Antibody Fv designs against an S-protein homolog

The target is an S-protein homolog from Dillenia turbinata: METTLCAMAIVLVFANLGGKAMGDQIQVRIQNQLGEAMNIKIHCQTREKDLGSKVIAKGEEIEWRTISTKQGLPYYCDVEWNEGNGFRFKAFSSSKGGRCQSECFWGIREGGPLLLNQHKGTWDLMPFNPLPV

The starting binder, numbered sequentially along VH and along VL: VH: EVQLQESGPSLVKPSQTLSLTCSVTGDSDIDDPWSWIRKFPGNKLEYMGYIFPDGSAYYHPSLKSRISITRDTSKNQHYLQLSSVTTEDTATYYCANLNEGYWGEGTLVTVSA VL: DIVLTQSPATLSVTPGDSVSLSCRASQSVLGALHWYQQKSHESPRLLIKYANQLHSGIPSRFSGSGSGTDFTLSINSVETEDFGMYFCQQSLSRTSTFGGGTKLEIK

Predicted structure:
């Protein structure tokens, strides 16, 4: 008897924000890259839009498209796994600090959020804050 | 270029509330968290806390009963209040965006009778 | 709280020397360790973020290394403008902490 239940739960649910302007949009992906096989509870939002809380298993991801121009609001994501571990990070910003190229691909690890540098093929640790109380 | 400037009284009497303002100018990201840090005589730095744009804040446990950090995003300002001060609160106070490495110039606050 | 211990407390050097400054954490901070310079009457200046990432506008003679509990800031060929205080800071825990500093002074 094999335990294949986990492969089904590709949690990616909410990519479509209705927009189509592909030249003015960029995809944001956030993947659970924890060393331990633990679920991440993730909640991403802007001041004006809330993507809701989701649970992603190791290797699973969430994704959405957002406006890549200065009119786009930054997204903050709270991630947590097991009791007491987690952080908040800025998953997208159109104004500065972003090092996305064709997409923003994030890996969540115990030490913080890593952004894929597509030119170098490296994962770069990016700023984060402890979750607020 | 982003610039941060602290303002407020330089002399405060014991038992009063210390109130400081951080004004942020330039092309800053108002959606970043902002922190307050103080440097005591003798070069000891103490992290006091931070505030996110949504108003959520974190305070150093040793200060939690006396500290309040607030913000006014329309003015791009952040505020520190520290109640019931003593001479041990004499320090240079900095506001900062630690994620981006922006620090204010600092303001010396002396607590003296 | 995570205690950061910097050594040496004071380092006296001649311009042109290469130096290393140590920061040791009381428990692992993984890679969330940052280095600052502070000269007299100035605010702190971020040099290195996340152990080894050179901050924008900082000269390449500065570099950082280490992970976990042991971290090093290196200055290759010290210049006269480099004299001052150097602090490490960890941002892994909710209560961020700073080291006690290393004073870099002219011999």
């Amino acid at each position: 008897m094999e335990t294949t239940l986990c492969a089904m739960a590709i949690v990616l649910v909410f990519a479509n924000l209705g927009g189509k302007a592909m030249g003015d949009q960029i995809q944001v992906r956030i993947q659970n890259q924890l060393g331990e096989a633990m679920n991440i509870k993730i909640h991403c939002q802007t001041r004006e839009k809330d993507l809701g809380s989701k649970v992603i298993a190791k290797g699973e991801e969430i994704e959405w498209r957002t406006i890549s121009t200065k009119q786009g609001l930054p997204y903050y994501c709270d991630v947590e796994w097991n009791e007491g571990n987690g952080f908040r990070f800025k998953a997208f910003s159109s104004s500065k600090g972003g090092r996305c190229q064709s997409e923003c691909f994030w890996g969540i690890r115990e030490g913080g959020p890593l952004l894929l540098n597509q030119h170098k093929g490296t994962w770069d640790l990016m700023p984060f804050n402890p979750l607020p109380v | 270029e982003v610039q941060l400037q602290e303002s407020g009284p330089s002399l405060v009497k014991p038992s009063q509330t210390l109130s400081l303002t951080c004004s942020v100018t330039g092309d800053s990201d108002i959606d970043d968290p902002w922190s307050w840090i103080r440097k005591f005589p003798g070069n000891k730095l103490e992290y006091m806390g931070y505030i996110f744009p949504d108003g959520s804040a974190y305070y150093h446990p040793s200060l939690k009963s006396r500290i309040s950090i607030t913000r006014d995003t329309s003015k791009n300002q952040h505020y520190l209040q520290l109640s019931s001060v003593t001479t041990e609160d004499t320090a240079t106070y900095y506001c900062a965006n630690l994620n981006e490495g922006y620090w204010g110039e600092g303001t010396l606050v002396t607590v003296s009778a | 709280d995570i205690v950061l211990t910097q050594s040496p407390a004071t380092l006296s050097v001649t311009p042109g020397d290469s130096v290393s400054l140590s920061c040791r954490a009381s428990q692992s901070v993984l890679g969330a360790l940052h280095w600052y310079q502070q000269k007299s009457h100035e605010s702190p200046r971020l040099l290195i973020k996340y152990a080894n990432q050179l901050h924008s506008g900082i000269p390449s003679r500065f570099s950082g290394s280490g992970s976990g509990t042991d971290f090093t800031l290196s200055i290759n060929s010290v210049e006269t403008e480099d004299f001052g205080m150097y602090f490490c800071q960890q941002s892994l825990s909710r209560t961020s902490t700073f080291g006690g500093g290393t004073k870099l002074e002219i011999k």

All structures and binding effects here come from prediction, not from laboratory measurement.

1. What happens with VH Pro33Ala, VH Asn99Asp and VL Arg94Lys together? Predicted binding is weaker. In CDR-H3, Asp99 loses asparagine's hydrogen bond to target Asn129. In CDR-L3, Lys94 still rests on target Pro130 but drops arginine's bond to the Leu131 backbone. Position 33 makes little contact either way. The lost bonds may explain the decline, and the start remains the running best.

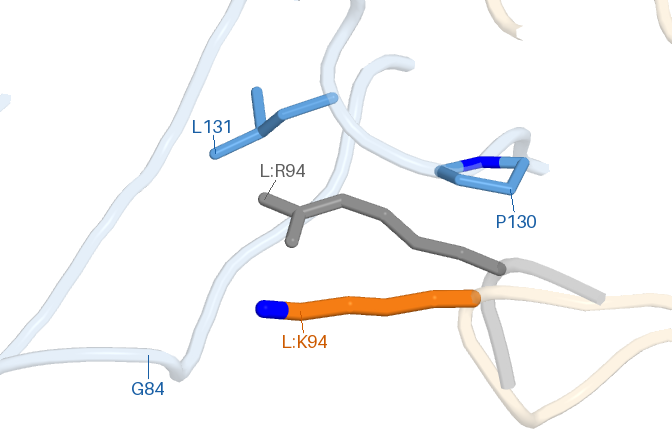
VL Arg94Lys near target Gly84, Pro130 and Leu131, with the old side chain gray, the new orange and the target blue. These views use one predicted model apiece and draw its polar contacts as dashes; only those that persist from model to model count as bonds in the text.

2. How does VH Phe52Thr in CDR-H2 fare? It is predicted to impair binding. The phenyl ring lies against target Tyr76, Arg88 and Asn129, whereas threonine holds no lasting contact, and hydrogen bonds elsewhere disappear too. A small side chain probably cannot span this patch.

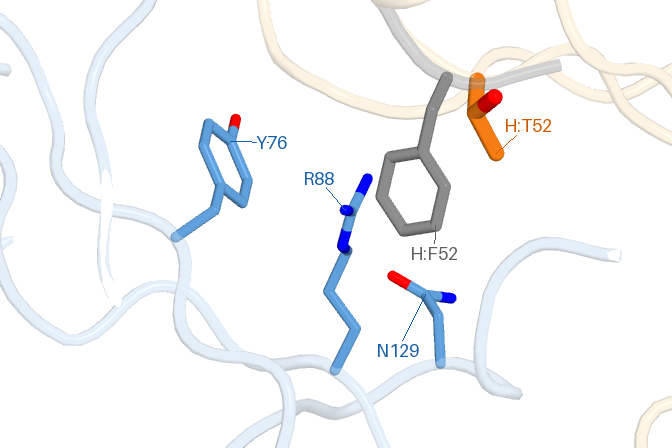
VH Phe52Thr with target Tyr76, Arg88 and Asn129.

3. What about VH Ser56Arg in the same loop? Computed binding goes up. Serine hydrogen-bonds to target Arg88; arginine instead reaches target Asp78 for a salt bridge, still touching Pro132. Its length and charge seem to outweigh sitting near the positive Arg88. This design becomes the running best.

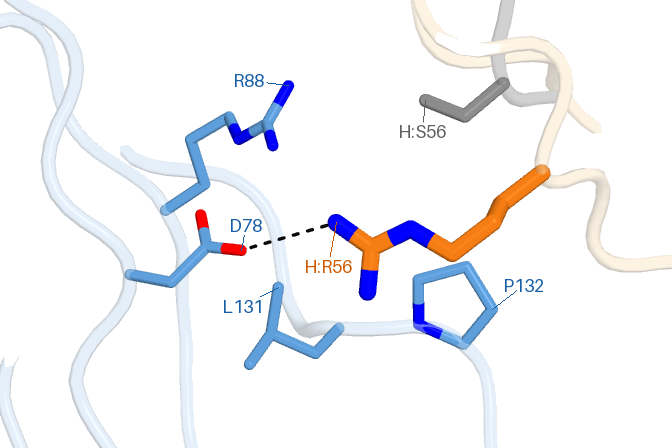
VH Ser56Arg with target Asp78, Arg88, Leu131 and Pro132.

4. What follows from VL Tyr50Trp and VL Arg94Phe? The pair is computed to be strongly unfavorable. In CDR-L2, Trp50 covers target Leu125 through Phe128 as tyrosine does, but without the hydrogen bond to the Phe128 backbone. Phe94 touches target prolines yet cannot reproduce arginine's bond to the Gly84 backbone. Packing alone apparently does not replace these polar links, and both swaps are dropped.

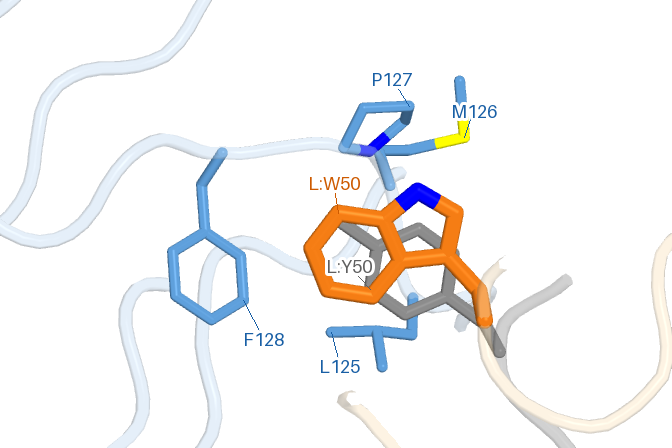
VL Tyr50Trp with target Leu125, Met126, Pro127 and Phe128.

5. Where do VH Arg56Ser and VH Asn99Asp lead? Predicted binding is much weaker. Ser56 recovers its hydrogen bond to target Arg88 but surrenders the Asp78 salt bridge, while Asp99 rests on target Pro127 without bonding to Asn129. One swap undoes the earlier gain, so the whole loss cannot be assigned to Asp99.

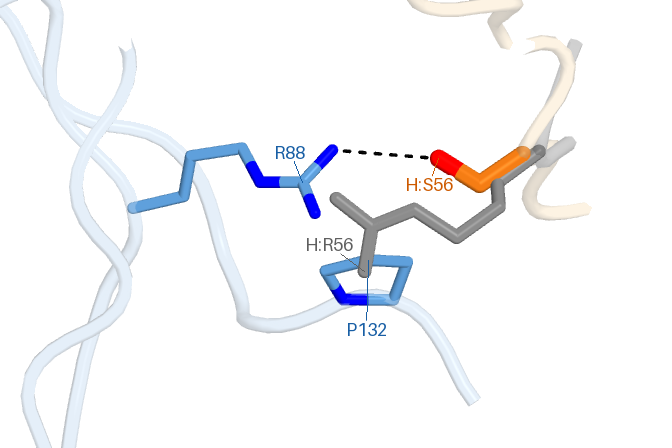
VH Arg56Ser with target Arg88 and Pro132, the old binder superimposed on the new pose.

6. What does VL Ser93Pro do in CDR-L3? Computed binding goes down sharply. Serine only grazes target Pro130, and the variant cannot be placed reliably, so contacts offer no explanation. Proline restricts the backbone and may distort the loop carrying VL Arg94.

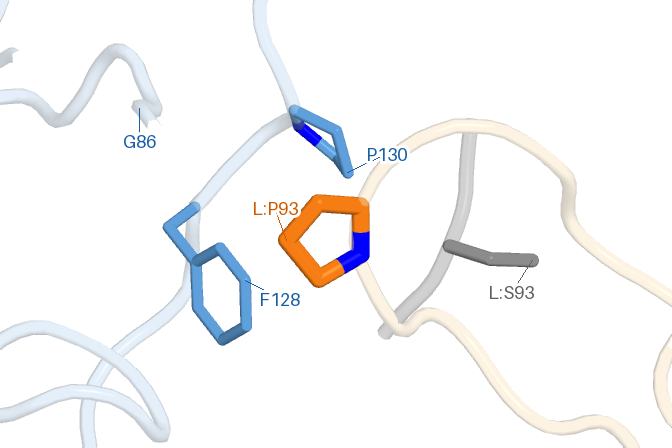
VL Ser93Pro with target Gly86, Phe128 and Pro130, the variant superimposed on the earlier pose.

7. How do VH Phe52Trp and VL Tyr50Lys turn out? They are predicted to impair binding severely. Trp52 keeps target Arg88 and Asn129 but exchanges Leu131 and Pro132 for Tyr76. Lys50 bonds to the target's Leu125 backbone, giving up tyrosine's broad packing and its bond to Phe128. Losing that flat ring is a plausible cost, though neither swap is tested alone.

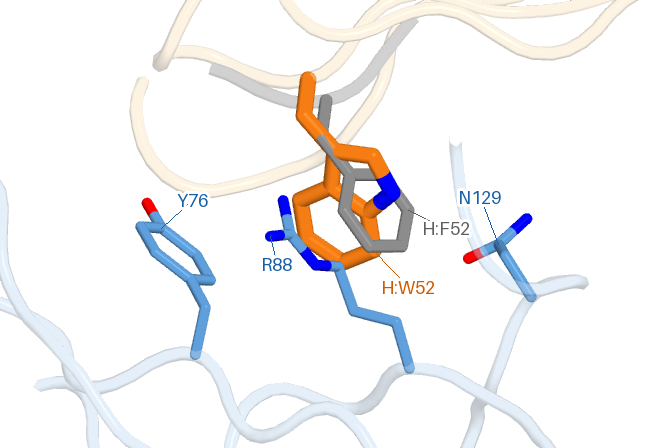
VH Phe52Trp with target Tyr76, Arg88 and Asn129, the old binder superimposed on the new pose.

8. And VH Pro53Tyr, VH Asn99Ile and VL Leu30Ile? Predicted binding is far weaker. Tyr53 adds CDR-H2 packing against target Tyr76, and VL Ile30 meets target Gly111 just as leucine does. Ile99 touches target Pro127, but its hydrocarbon side chain cannot bond to Asn129. That bond has now vanished in three weaker designs, suggesting that it matters without proving it.

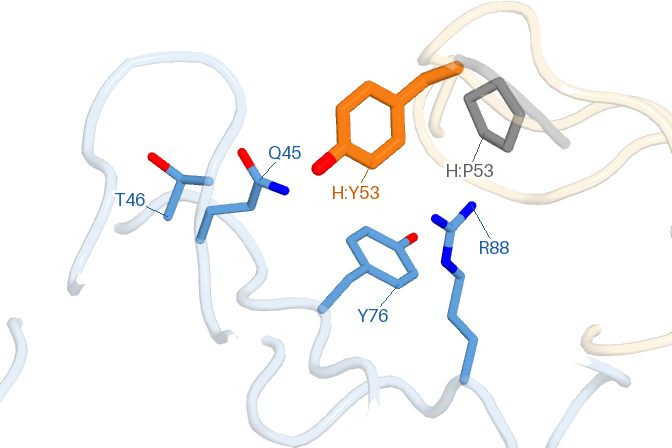
VH Pro53Tyr with target Gln45, Thr46, Tyr76 and Arg88.

9. What comes of VH Ile30Thr, VH Asp54Glu and VH Leu98Gln? The combination is computed to be favorable. In CDR-H2, Glu54 preserves the salt bridge to target Arg88 with a longer side chain. Thr30 gives up isoleucine's contact with target Arg47, and position 98 has no persistent contact before or after. VL Leu30 newly touches target Glu110, but the contacts leave the gain largely unexplained. All three swaps join the running best.

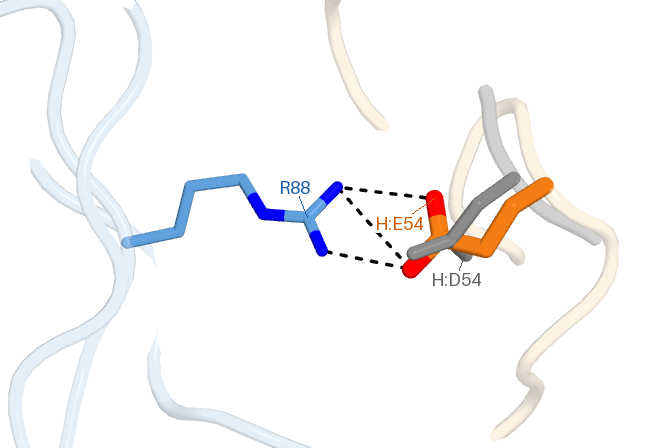
VH Asp54Glu with target Arg88.

10. What is the effect of VH Tyr50Leu with VL Ser93Met? Computed binding goes down steeply. In CDR-H2, tyrosine bonds to the target's Pro130 backbone and leans on Pro132; leucine merely touches Pro130. Met93 finds no regular partner, and VH Arg56 loses target Asp78. The missing ring and hydroxyl are the likelier cause, since VL position 93 had little contact to lose.

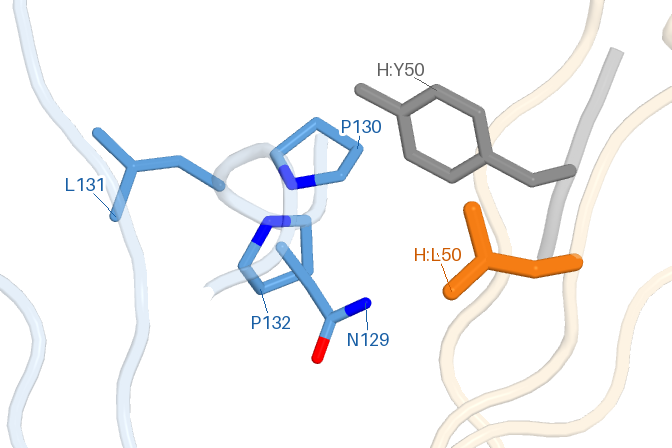
VH Tyr50Leu with target Asn129, Pro130, Leu131 and Pro132.

11. How does the binder respond to VH Pro33Ala and VL Leu30Ile? Predicted binding is stronger. In CDR-H1, Ala33 has less contact with target Asn129 than proline, while Ile30 in CDR-L1 keeps target Glu110 and Gly111. Elsewhere, VH Glu100 gains a salt bridge to target Lys90, and VH Asp31 settles against Arg47, so the benefit may be indirect. Both swaps, previously seen in weaker combinations, enter the running best.

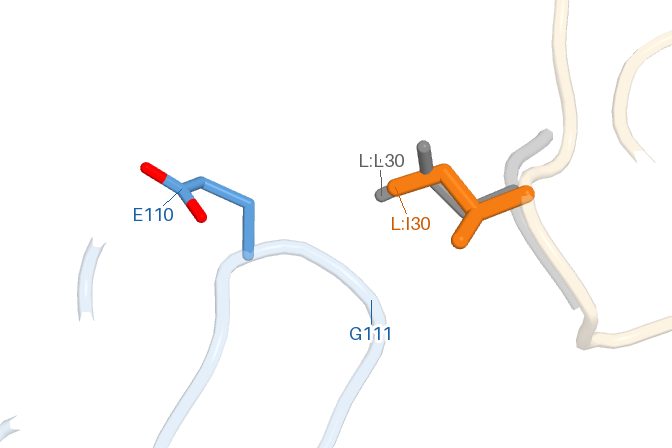
VL Leu30Ile with target Glu110 and Gly111.

12. What does VL Ser93Gln bring? Computed binding is essentially unchanged. Glutamine, like serine, only brushes target Pro130. Together with the proline result, this suggests a position that matters more for loop shape than for contact. The running best keeps serine.

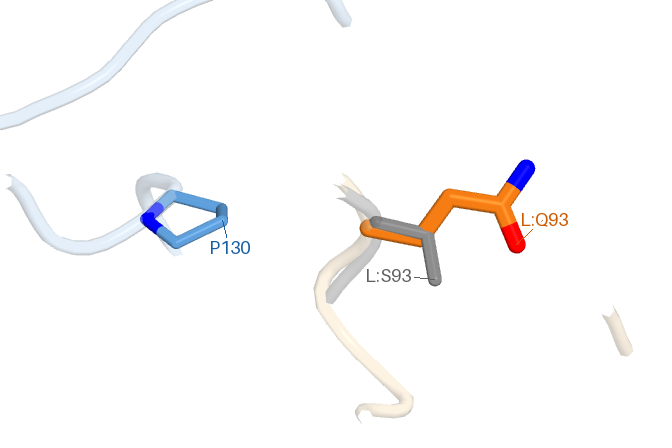
VL Ser93Gln with target Pro130.

13. What about VH Phe52Tyr with VH Arg56Tyr? The pair is computed to be highly unfavorable. Tyr52 gains a hydrogen bond to the target's Pro130 backbone but loses Leu131. Tyr56 lies against target Pro132, without arginine's charge or the bond arginine now makes to that backbone. VH Tyr50 also leaves Pro132, so the tyrosines may crowd one another.

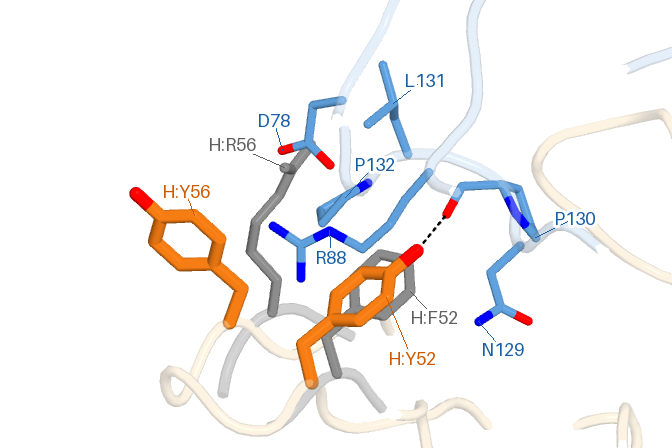
VH Phe52Tyr and Arg56Tyr with target Asp78, Arg88 and Asn129 through Pro132.

14. Where does VH Arg56Lys leave things? Predicted binding holds about level. Lysine stays near target Arg88 and touches Pro132 without bonding to its backbone, so that bond seems dispensable. A long, positive side chain appears to be what counts, although neither residue bridges to target Asp78 here. Arginine stays.

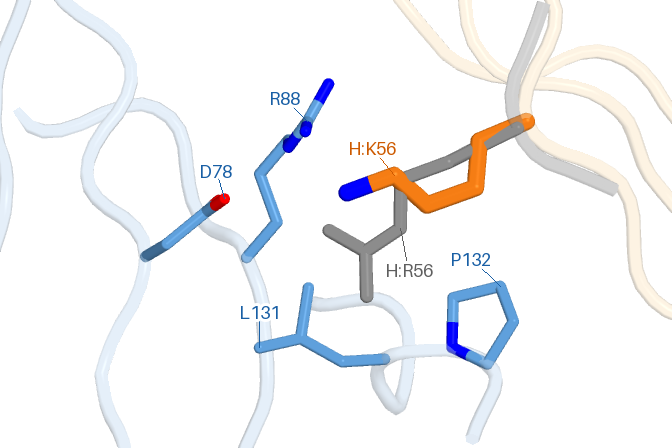
VH Arg56Lys with target Asp78, Arg88, Leu131 and Pro132.

15. What results from VH Asp32Gln, VL Ser91Asp and VL Arg94Tyr? They are predicted to impair binding greatly. The first two positions have only marginal contact. Tyr94 rests on target Pro130 and Pro132 but loses arginine's bonds to the Gly84 and Leu131 backbones. Arginine's guanidinium can donate several hydrogen bonds at once, which may be why no design replacing it keeps up.

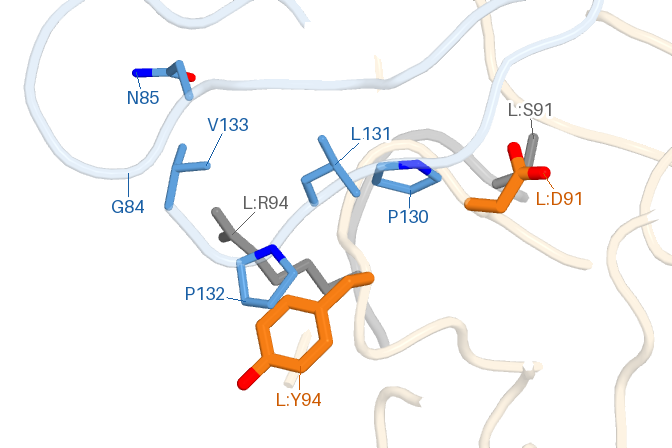
VL Arg94Tyr and Ser91Asp with target Gly84, Asn85 and Pro130 through Val133.

16. How do VH Asp31Arg, VH Tyr50Ile and VL Ser91Arg fare? Computed binding goes down a long way. In CDR-H1, Arg31 forfeits the salt bridge to target Arg47 and brings positive charge near Arg88. Ile50 loses both the bond to target Pro130 and the packing on Pro132, while Arg91 scarcely reaches target Phe128. Either VH swap could account for much of the loss.

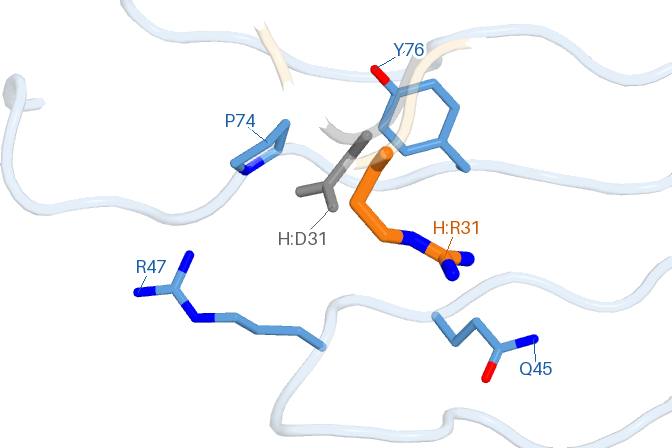
VH Asp31Arg with target Gln45, Arg47, Pro74 and Tyr76.

The best overall is design 11, carrying VH Ile30Thr, Pro33Ala, Asp54Glu, Ser56Arg and Leu98Gln, plus VL Leu30Ile. Its interface is modelled with confidence, and its predicted binding is far stronger than at the start.

Its sequence is: VH: EVQLQESGPSLVKPSQTLSLTCSVTGDSDTDDAWSWIRKFPGNKLEYMGYIFPEGRAYYHPSLKSRISITRDTSKNQHYLQLSSVTTEDTATYYCANQNEGYWGEGTLVTVSA VL: DIVLTQSPATLSVTPGDSVSLSCRASQSVIGALHWYQQKSHESPRLLIKYANQLHSGIPSRFSGSGSGTDFTLSINSVETEDFGMYFCQQSLSRTSTFGGGTKLEIK

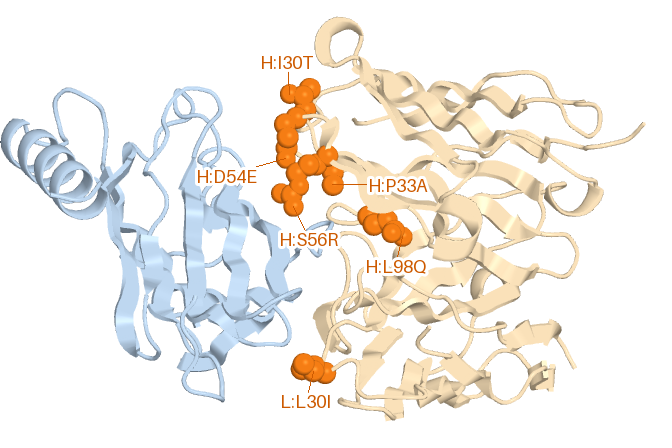
The final complex, target pale blue and binder pale orange, with side chains that differ from the start as orange spheres.

What does this target want? The predictions favor a binder that both covers the target's Leu125 to Val133 stretch and hydrogen-bonds to it. Tyrosines at VH 50 and VL 50 do both, as do VL Arg94 and VH Asn99, while VH Phe52 spreads its ring across target Arg88, Asn129, Leu131 and Pro132.

The target's basic residues are met by acids: VH Asp29 pairs with Lys90, Asp31 with Arg47, Glu54 with Arg88, and Glu100 with Lys90 and Lys96. VH 56 is the exception, where the predictions favor arginine or lysine.

They argue against threonine at VH 52, proline at VL 93, reversing the charge at VH 31, and trading hydrogen bonds for bulk. Only the first two rest on single swaps; the others are inferred from combinations.